The starting design is a 119-residue nanobody, modelled with all three CDRs against the strands and loops of a bacterial YwqK family antitoxin.

Target: MSDSKSKFIHINNTDIKQLDDDGKPLNGIRIYADDFDNGMKTILRFRNGFLDGDLFNNSGELVLQKPAVESEGHQEYWRKNKLHRDNGEPAVYSEGFKEKEWWENGVRIIK

Starting nanobody: QVKLEESGGGLVQAGRSLRLSCAASEHLSRLRSMGWFRQAPGKERESVAVIRNVGGRTSYADSVKGRFTISRDNAKKTLYLQMNSLKPEDTAVYYCAARYFADIGPDSWGQGTQVTVSS

Backbone model:
Amino acid sequence: MSDSKSKFIHINNTDIKQLDDDGKPLNGIRIYADDFDNGMKTILRFRNGFLDGDLFNNSGELVLQKPAVESEGHQEYWRKNKLHRDNGEPAVYSEGFKEKEWWENGVRIIK
Amino acid sequence: QVKLEESGGGLVQAGRSLRLSCAASEHLSRLRSMGWFRQAPGKERESVAVIRNVGGRTSYADSVKGRFTISRDNAKKTLYLQMNSLKPEDTAVYYCAARYFADIGPDSWGQGTQVTVSS
Repeated sequence: MSDSKSKFIHINNTDIKQLDDDGKPLNGIRIYADDFDNGMKTILRFRNGFLDGDLFNNSGELVLQKPAVESEGHQEYWRKNKLHRDNGEPAVYSEGFKEKEWWENGVRIIK
Repeated sequence: QVKLEESGGGLVQAGRSLRLSCAASEHLSRLRSMGWFRQAPGKERESVAVIRNVGGRTSYADSVKGRFTISRDNAKKTLYLQMNSLKPEDTAVYYCAARYFADIGPDSWGQGTQVTVSS
């Protein structure tokens, strides 16, 4: 029976890399619209096969943390398949940005 | 992964009402959408009603519009389906389902609850 389905296998807190059509680690943005709720779009950002919003310069230094998951009124920050944000900033904004969650390396921080 | 548990199913006469509940094991804030689906014997599972996280926007199958209402209570971590004016063709196993924004694995599904509508 066909039901609503994930395009990606369980990646949360794993080392599983997503691959592009050529079998190389997935990079860049993918826009996902699913049949579950009639096409609401979600932007996913991948780096080296991981759900990951970090941007690095040519010297390998972190320049910016972007959300790895974005949809209407919702943002999630991820690093290497784990919810994460540096400097005590929220890693999840939800409910039209009214709700915030703090996560470090896949572990929720209760504030 | 969120765990979902349906309740409130049963045998009910046509024309009557029934309210289904779905308890979630965690806060609903990271769920993109939640919904009710149903499957009658020998048929494919079909969407009944869906509610989005942001703005609470809802959608319904044409066959249930005006009769069924989906709602949620974030404080209780519970999704509801109010089913009014039930018909024999509403007989099915009803499933609660949820999808994360990140699309990080298969959707979460409950075990289902039977609704049987007698004429």

Numbering runs sequentially along each chain, not by an antibody scheme. Binder R32, S33 and R99 grip an acidic target loop carrying D34, F36 and D37, while binder F101 and A102 lie on the strands. Structures and outcomes alike come from computer prediction, with no experimental confirmation.

## Mutant 1

The changes are R32→I, G35→I, F101→V and I104→Y. R32 forms salt bridges with target D34 and D37, G35 grazes target F36, F101 rests on target M40, S71 and H74, and I104 meets target I11. Introducing them sharply decreases predicted affinity. No reliable pose emerges, so lost salt bridges are only one possible cause.

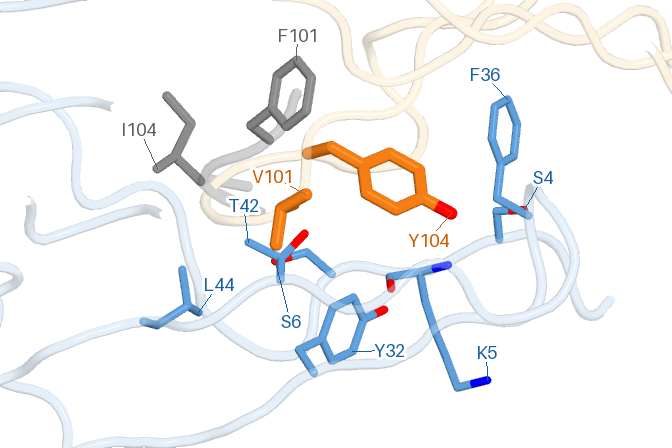
I104→Y and F101→V laid onto the starting pose near target Y32, T42 and L44, with old side chains gray, new ones orange and target residues blue. The close-ups each come from a single predicted structure, whose polar contacts are dashed; the description keeps to bonds found in a majority of the models.

## Mutant 2

R30→P and R32→S replace arginines paired with target E101 and with target D34 and D37, respectively. Carrying both, the binder is expected to attach far less firmly. It cannot be placed with confidence, plausibly because this acidic surface needs positive partners.

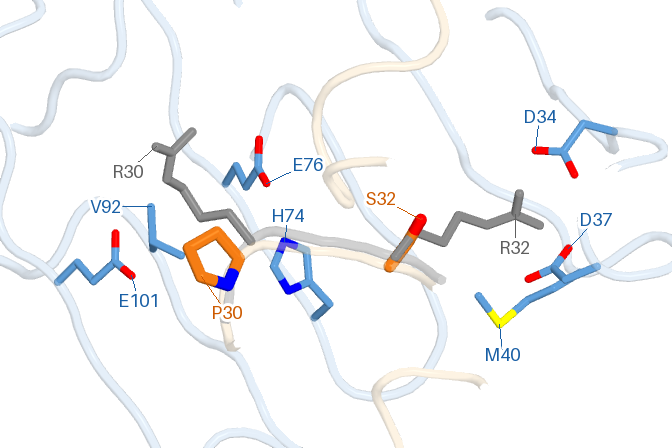
R30→P and R32→S laid onto the starting pose near target D34, D37 and E101.

## Mutant 3

Next come R99→L, D103→H and G105→K. R99 contacts target D34 and F36, D103 has no steady partner, and G105 makes a backbone hydrogen bond with target F8. Predicted binding is essentially unaffected, so the starting design remains the parent. L99 loses the salt bridge but keeps target F36, which binder P106 now also touches. New packing may offset the lost polar contacts.

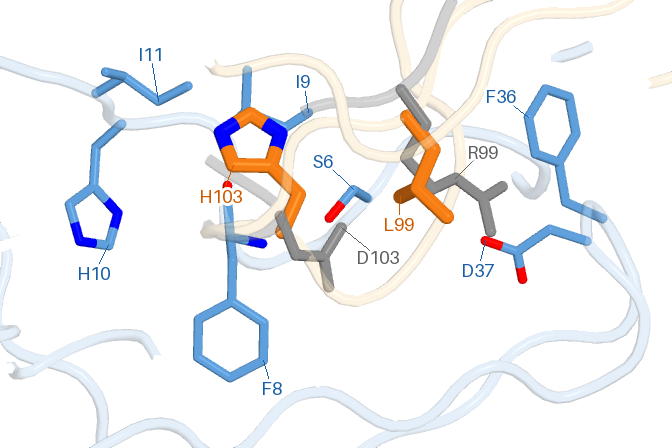
R99→L and D103→H near target H10, I11 and F36.

## Mutant 4

This one combines R32→K, R52→T and D107→M. R32 holds the acidic loop, R52 bonds to the backbone of target D37, and D107 brushes target F36. Introducing these increases predicted affinity, and this becomes the parent.

K32 keeps target D37 and M40, T52 lies against target M40, and M107 packs against target F36. Binder R57 also gains a salt bridge to target E72. Methionine probably suits an aromatic neighbor better than aspartate does, though no change is tested alone.

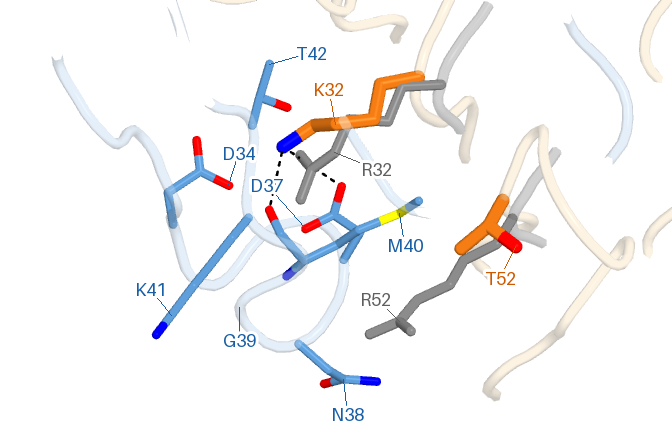
R32→K and R52→T near target D37 and M40.

## Mutant 5

Take S33→E, N53→S and F101→Y. S33 hydrogen-bonds to target D37, N53 skims target E95, and F101 covers target S71 and H74. With these, the binder is predicted to attach less firmly. S53 bonds to target E95, but E33 sits near target D34 and binder K32 loses its salt bridge, suggesting charge repulsion.

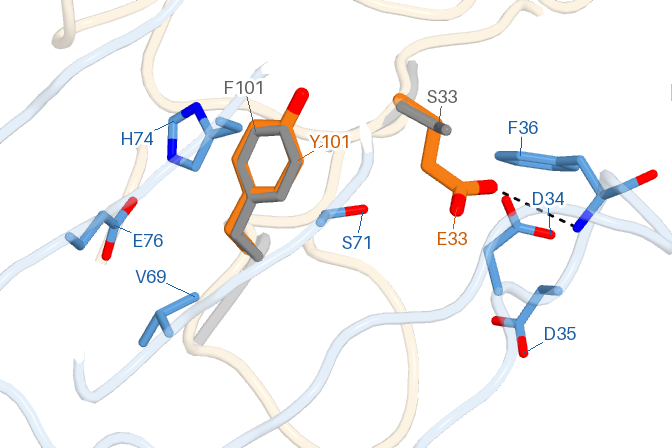
F101→Y and S33→E near target D34, F36 and H74.

## Mutant 6

Here the changes are V50→F, F101→T, A102→F and P106→W. V50 touches target F36 and D37, F101 target S71 and H74, and A102 target W78, while P106 is free. Modelled binding suffers badly. T101 bonds to target H74 and E76, and F102 adds target I11 and L51. Losing the ring at 101 or crowding position 50 may outweigh those gains.

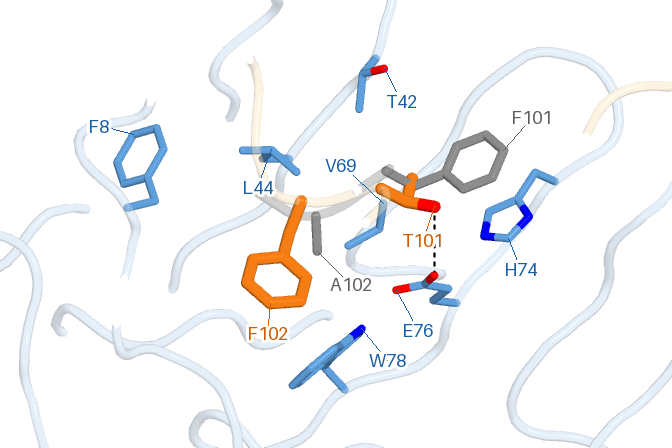
A102→F and F101→T near target H74, E76 and W78.

## Mutant 7

G35→N and V50→P alter neighbors of target F36, and R57→Q replaces the partner of target E72. Introducing them decreases computed affinity. N35 and P50 only graze the loop and Q57 has no steady contact, so lost packing and charge pairing are likely costs.

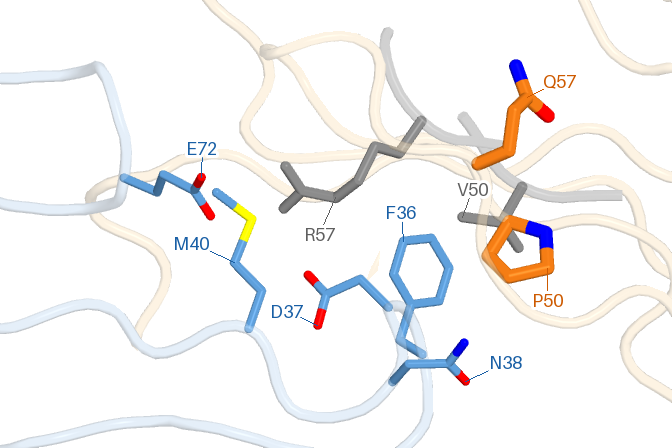
V50→P and R57→Q near target F36, D37 and E72.

## Mutant 8

F101→R replaces the ring on target S71 and H74, and G105→V alters a residue with no steady contact in this parent. The binder is expected to hold far less firmly. There is no trustworthy pose, but arginine may suit the ring's site poorly.

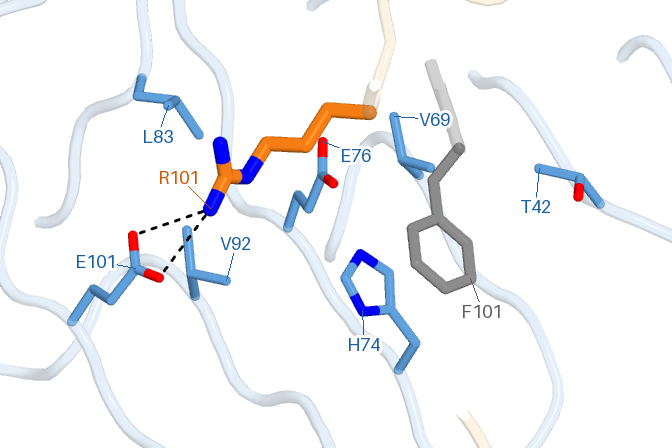
F101→R near target V69, H74 and E76.

## Mutant 9

A97→M and M107→W enlarge two residues beside target F36, which A97 brushes and M107 presses against. Predicted binding suffers. Both new side chains reach that ring, but binder S33 loses its packing on the loop, which suggests crowding.

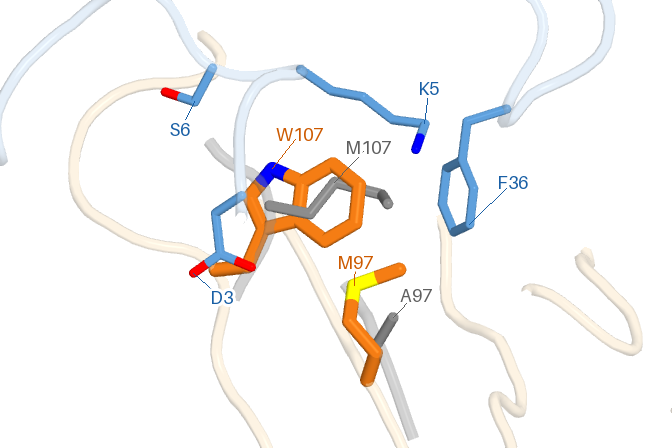
M107→W and A97→M near target F36.

## Mutant 10

Now consider S33→F, R99→E, G105→S and M107→V. S33 bonds to target D37, R99 pairs with target D34, G105 is free, and M107 touches target F36. Introducing the set lowers predicted affinity. F33 loses the hydrogen bond, V107 leaves target F36, and E99 finds target K5 but lies near the like charge of target D34. The grip on the loop probably loosens.

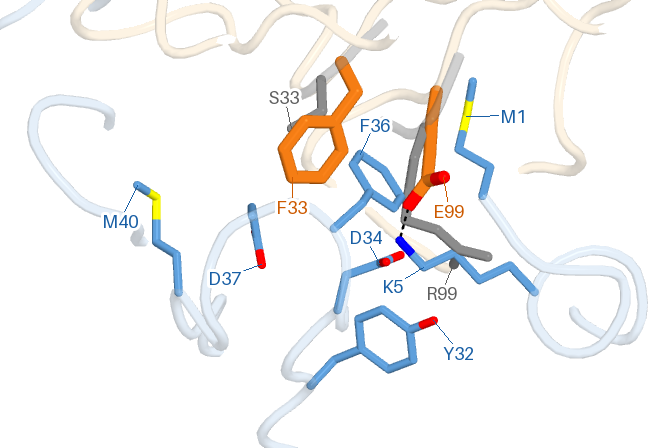
R99→E and S33→F near target K5, D34 and F36.

## Mutant 11

This mutant carries V50→A, F101→Q, G105→F and P106→V. V50 meets target F36 and D37, F101 meets target S71 and H74, and the others lack steady partners. The binder is modelled to attach less firmly. Q101 bonds to target T42 and S71, and F105 and V106 find packing, but binder R72 loses target E95. Hydrogen bonds may be poor compensation for the ring.

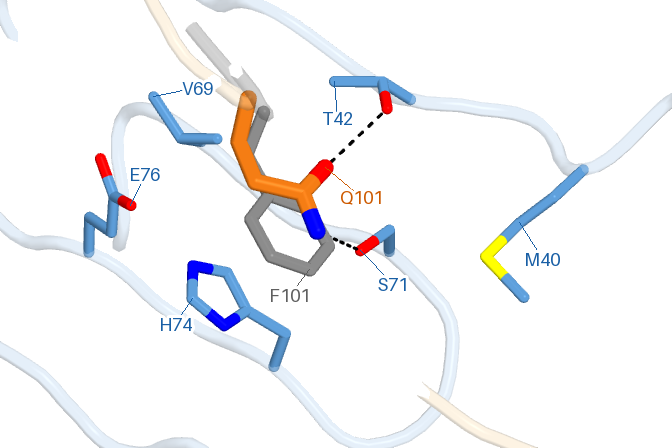
F101→Q near target T42, S71 and H74.

## Mutant 12

The changes are S29→N, R30→K and F101→Y. S29 bonds to target E101, R30 lies along target E76 and L83, and F101 sits on target S71 and H74. Computed binding suffers. N29 and Y101 preserve their contacts, while K30 loses target E76. That loss or the tyrosine hydroxyl could matter, but the contacts give no clear answer.

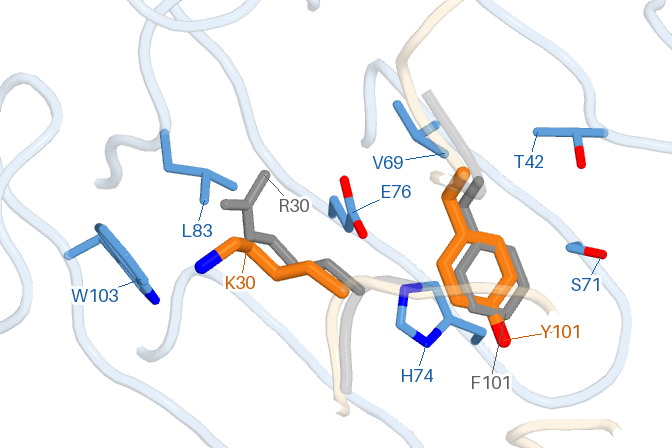
F101→Y and R30→K near target H74, E76 and L83.

## Mutant 13

R99→H replaces a residue touching target Y32, D34 and F36, and A102→F enlarges one on target W78. Introducing the pair decreases predicted affinity. H99 keeps only target F36, while F102 adds target N12. The lost salt bridge may contribute, though mutant 3 tolerates its absence.

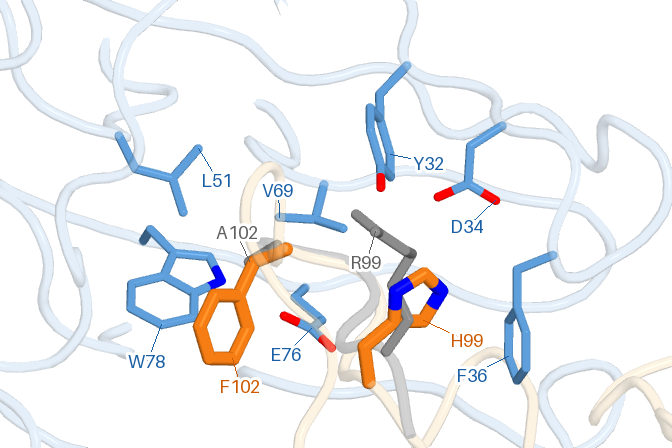
A102→F and R99→H near target D34, F36 and W78.

## Mutant 14

Next are K32→S, G35→F and N53→V. K32 holds target D37 and M40, while G35 and N53 lightly touch target F36 and E95, respectively. So changed, the binder is expected to attach much less firmly. As in mutants 1 and 2, no dependable pose appears, pointing to a need for positive charge at 32, although bulk at 35 could contribute.

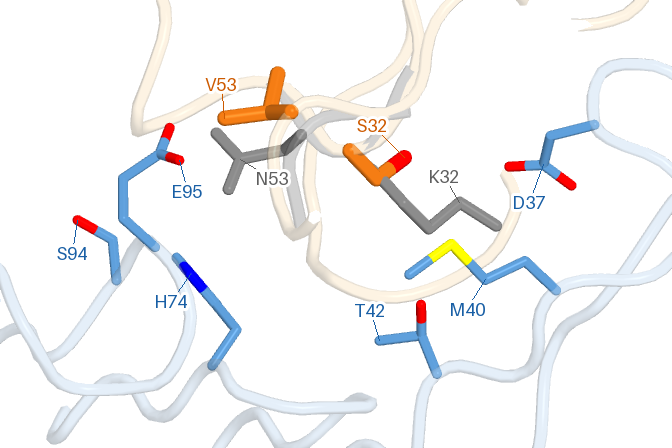
K32→S and N53→V laid onto the parent's pose near target D37, M40 and E95.

## Mutant 15

This one combines R30→N, K32→R, V54→L and P106→K. R30 contacts target E76 and L83, K32 target D37 and M40, and V54 target M40, E72 and G73, while P106 is free. Predicted binding suffers greatly. R32 keeps the lysine's contacts, but N30 nearly disengages and L54 loses target M40, making those two likelier causes.

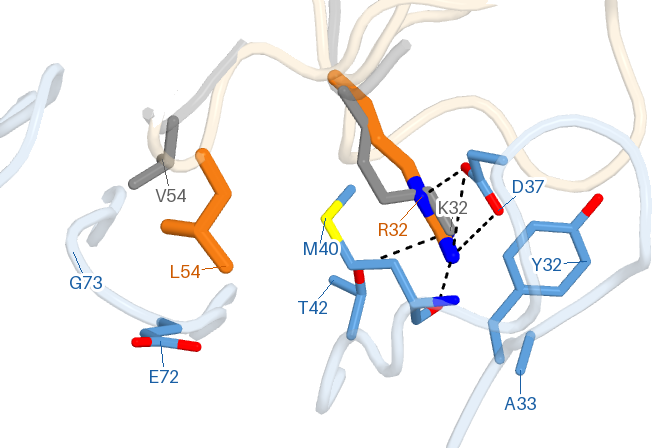
K32→R and V54→L near target D37, M40 and E72.

## Mutant 16

Take G35→R, T52→L, F101→N and P106→M. G35 grazes target F36, T52 meets target M40, F101 covers target S71 and H74, and P106 has no partner. Introducing these greatly reduces modelled affinity. R35 bonds to the loop backbone, but binder S33 and V50 lose target F36, and N101 keeps only target H74. A displaced loop and the missing ring could both be responsible.

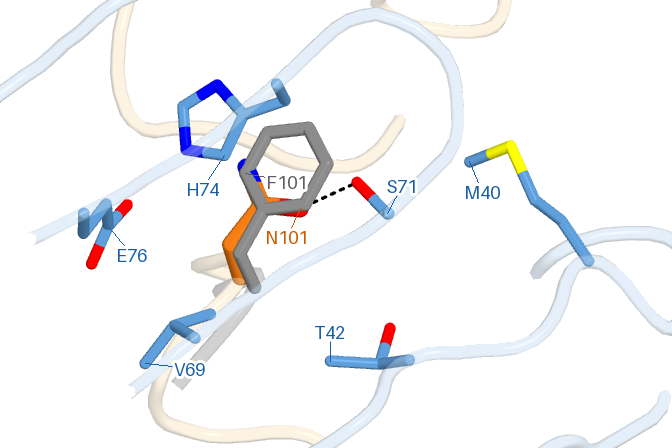
F101→N near target S71 and H74.

## Mutant 17

D103→N alters a residue skimming target I9 and Y32, and I104→P one resting on target Y32 and L44. Carrying both, the binder is predicted to attach more firmly, and it becomes the parent. P104 keeps those contacts and adds target F8, which N103 brushes. Proline may stiffen CDR3, and shedding a negative charge may help against an acidic target.

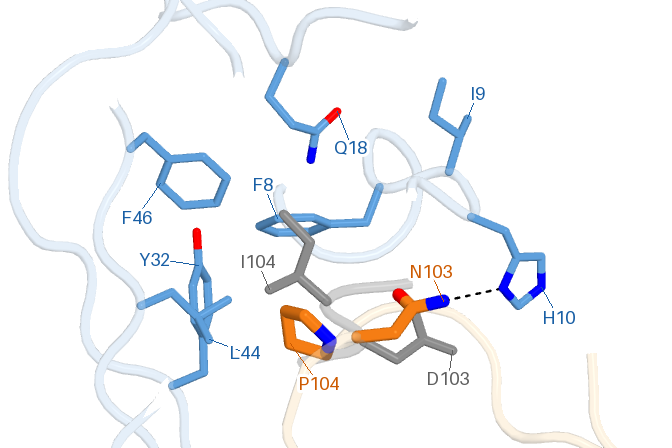
I104→P and D103→N near target F8, Y32 and L44.

## Mutant 18

The changes are N53→S, G56→D, A102→F and P106→E. N53 grazes target E95, G56 is free, A102 touches target W78, and P106 skims target K5 and F8. Predicted binding improves, and all four are kept.

F102 spans target I11 and W78, while the other three make little or no contact. Binder R30 and R99 gain salt bridges to target E76 and D37, respectively. The added packing may help, but A102→F also appears in mutants 6 and 13, so any benefit seems to depend on context.

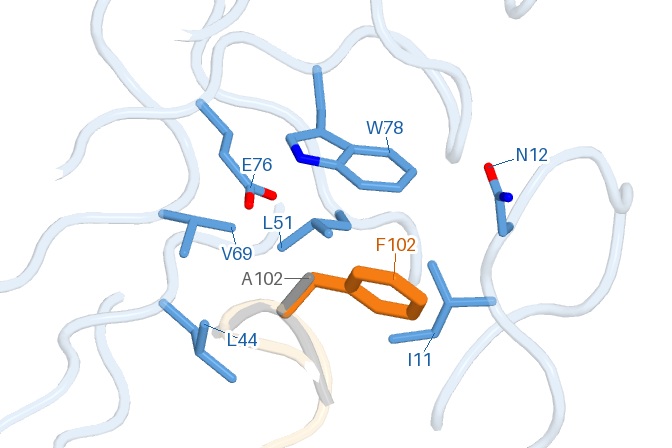
A102→F near target I11, L51 and W78.

## What this target wants

Mutant 18 is the best design overall, with predicted binding far better than the start. It carries R32→K, R52→T, N53→S, G56→D, A102→F, D103→N, I104→P, P106→E and D107→M, and its interface is modelled with confidence.

Final nanobody: QVKLEESGGGLVQAGRSLRLSCAASEHLSRLKSMGWFRQAPGKERESVAVITSVGDRTSYADSVKGRFTISRDNAKKTLYLQMNSLKPEDTAVYYCAARYFFNPGEMSWGQGTQVTVSS

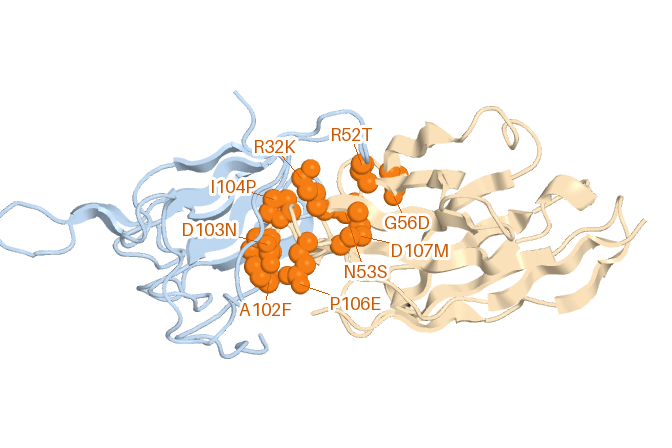
The final complex, with the target pale blue, the binder pale orange and changed side chains as orange spheres.

At the target's acidic loop, the predictions favor lysine or arginine at binder position 32 and a small hydrogen-bonding serine at 33. Binder F37, V50, R99 and M107 surround target F36, while binder R30, R57 and R72 pair with target E76, E72 and E95. Along the strands, they favor nonpolar CDR3 packing: F101 on target S71 and H74, F102 on target W78, and P104 on target Y32 and L44.

They disfavor acidic side chains near target D34, uncharged residues at binder 32, anything larger than glycine at binder 35, and excess bulk around target F36. Every mutant replacing binder R30, V50 or F101 also fares worse. Because the changes always come in groups, these preferences are inferences across mutants.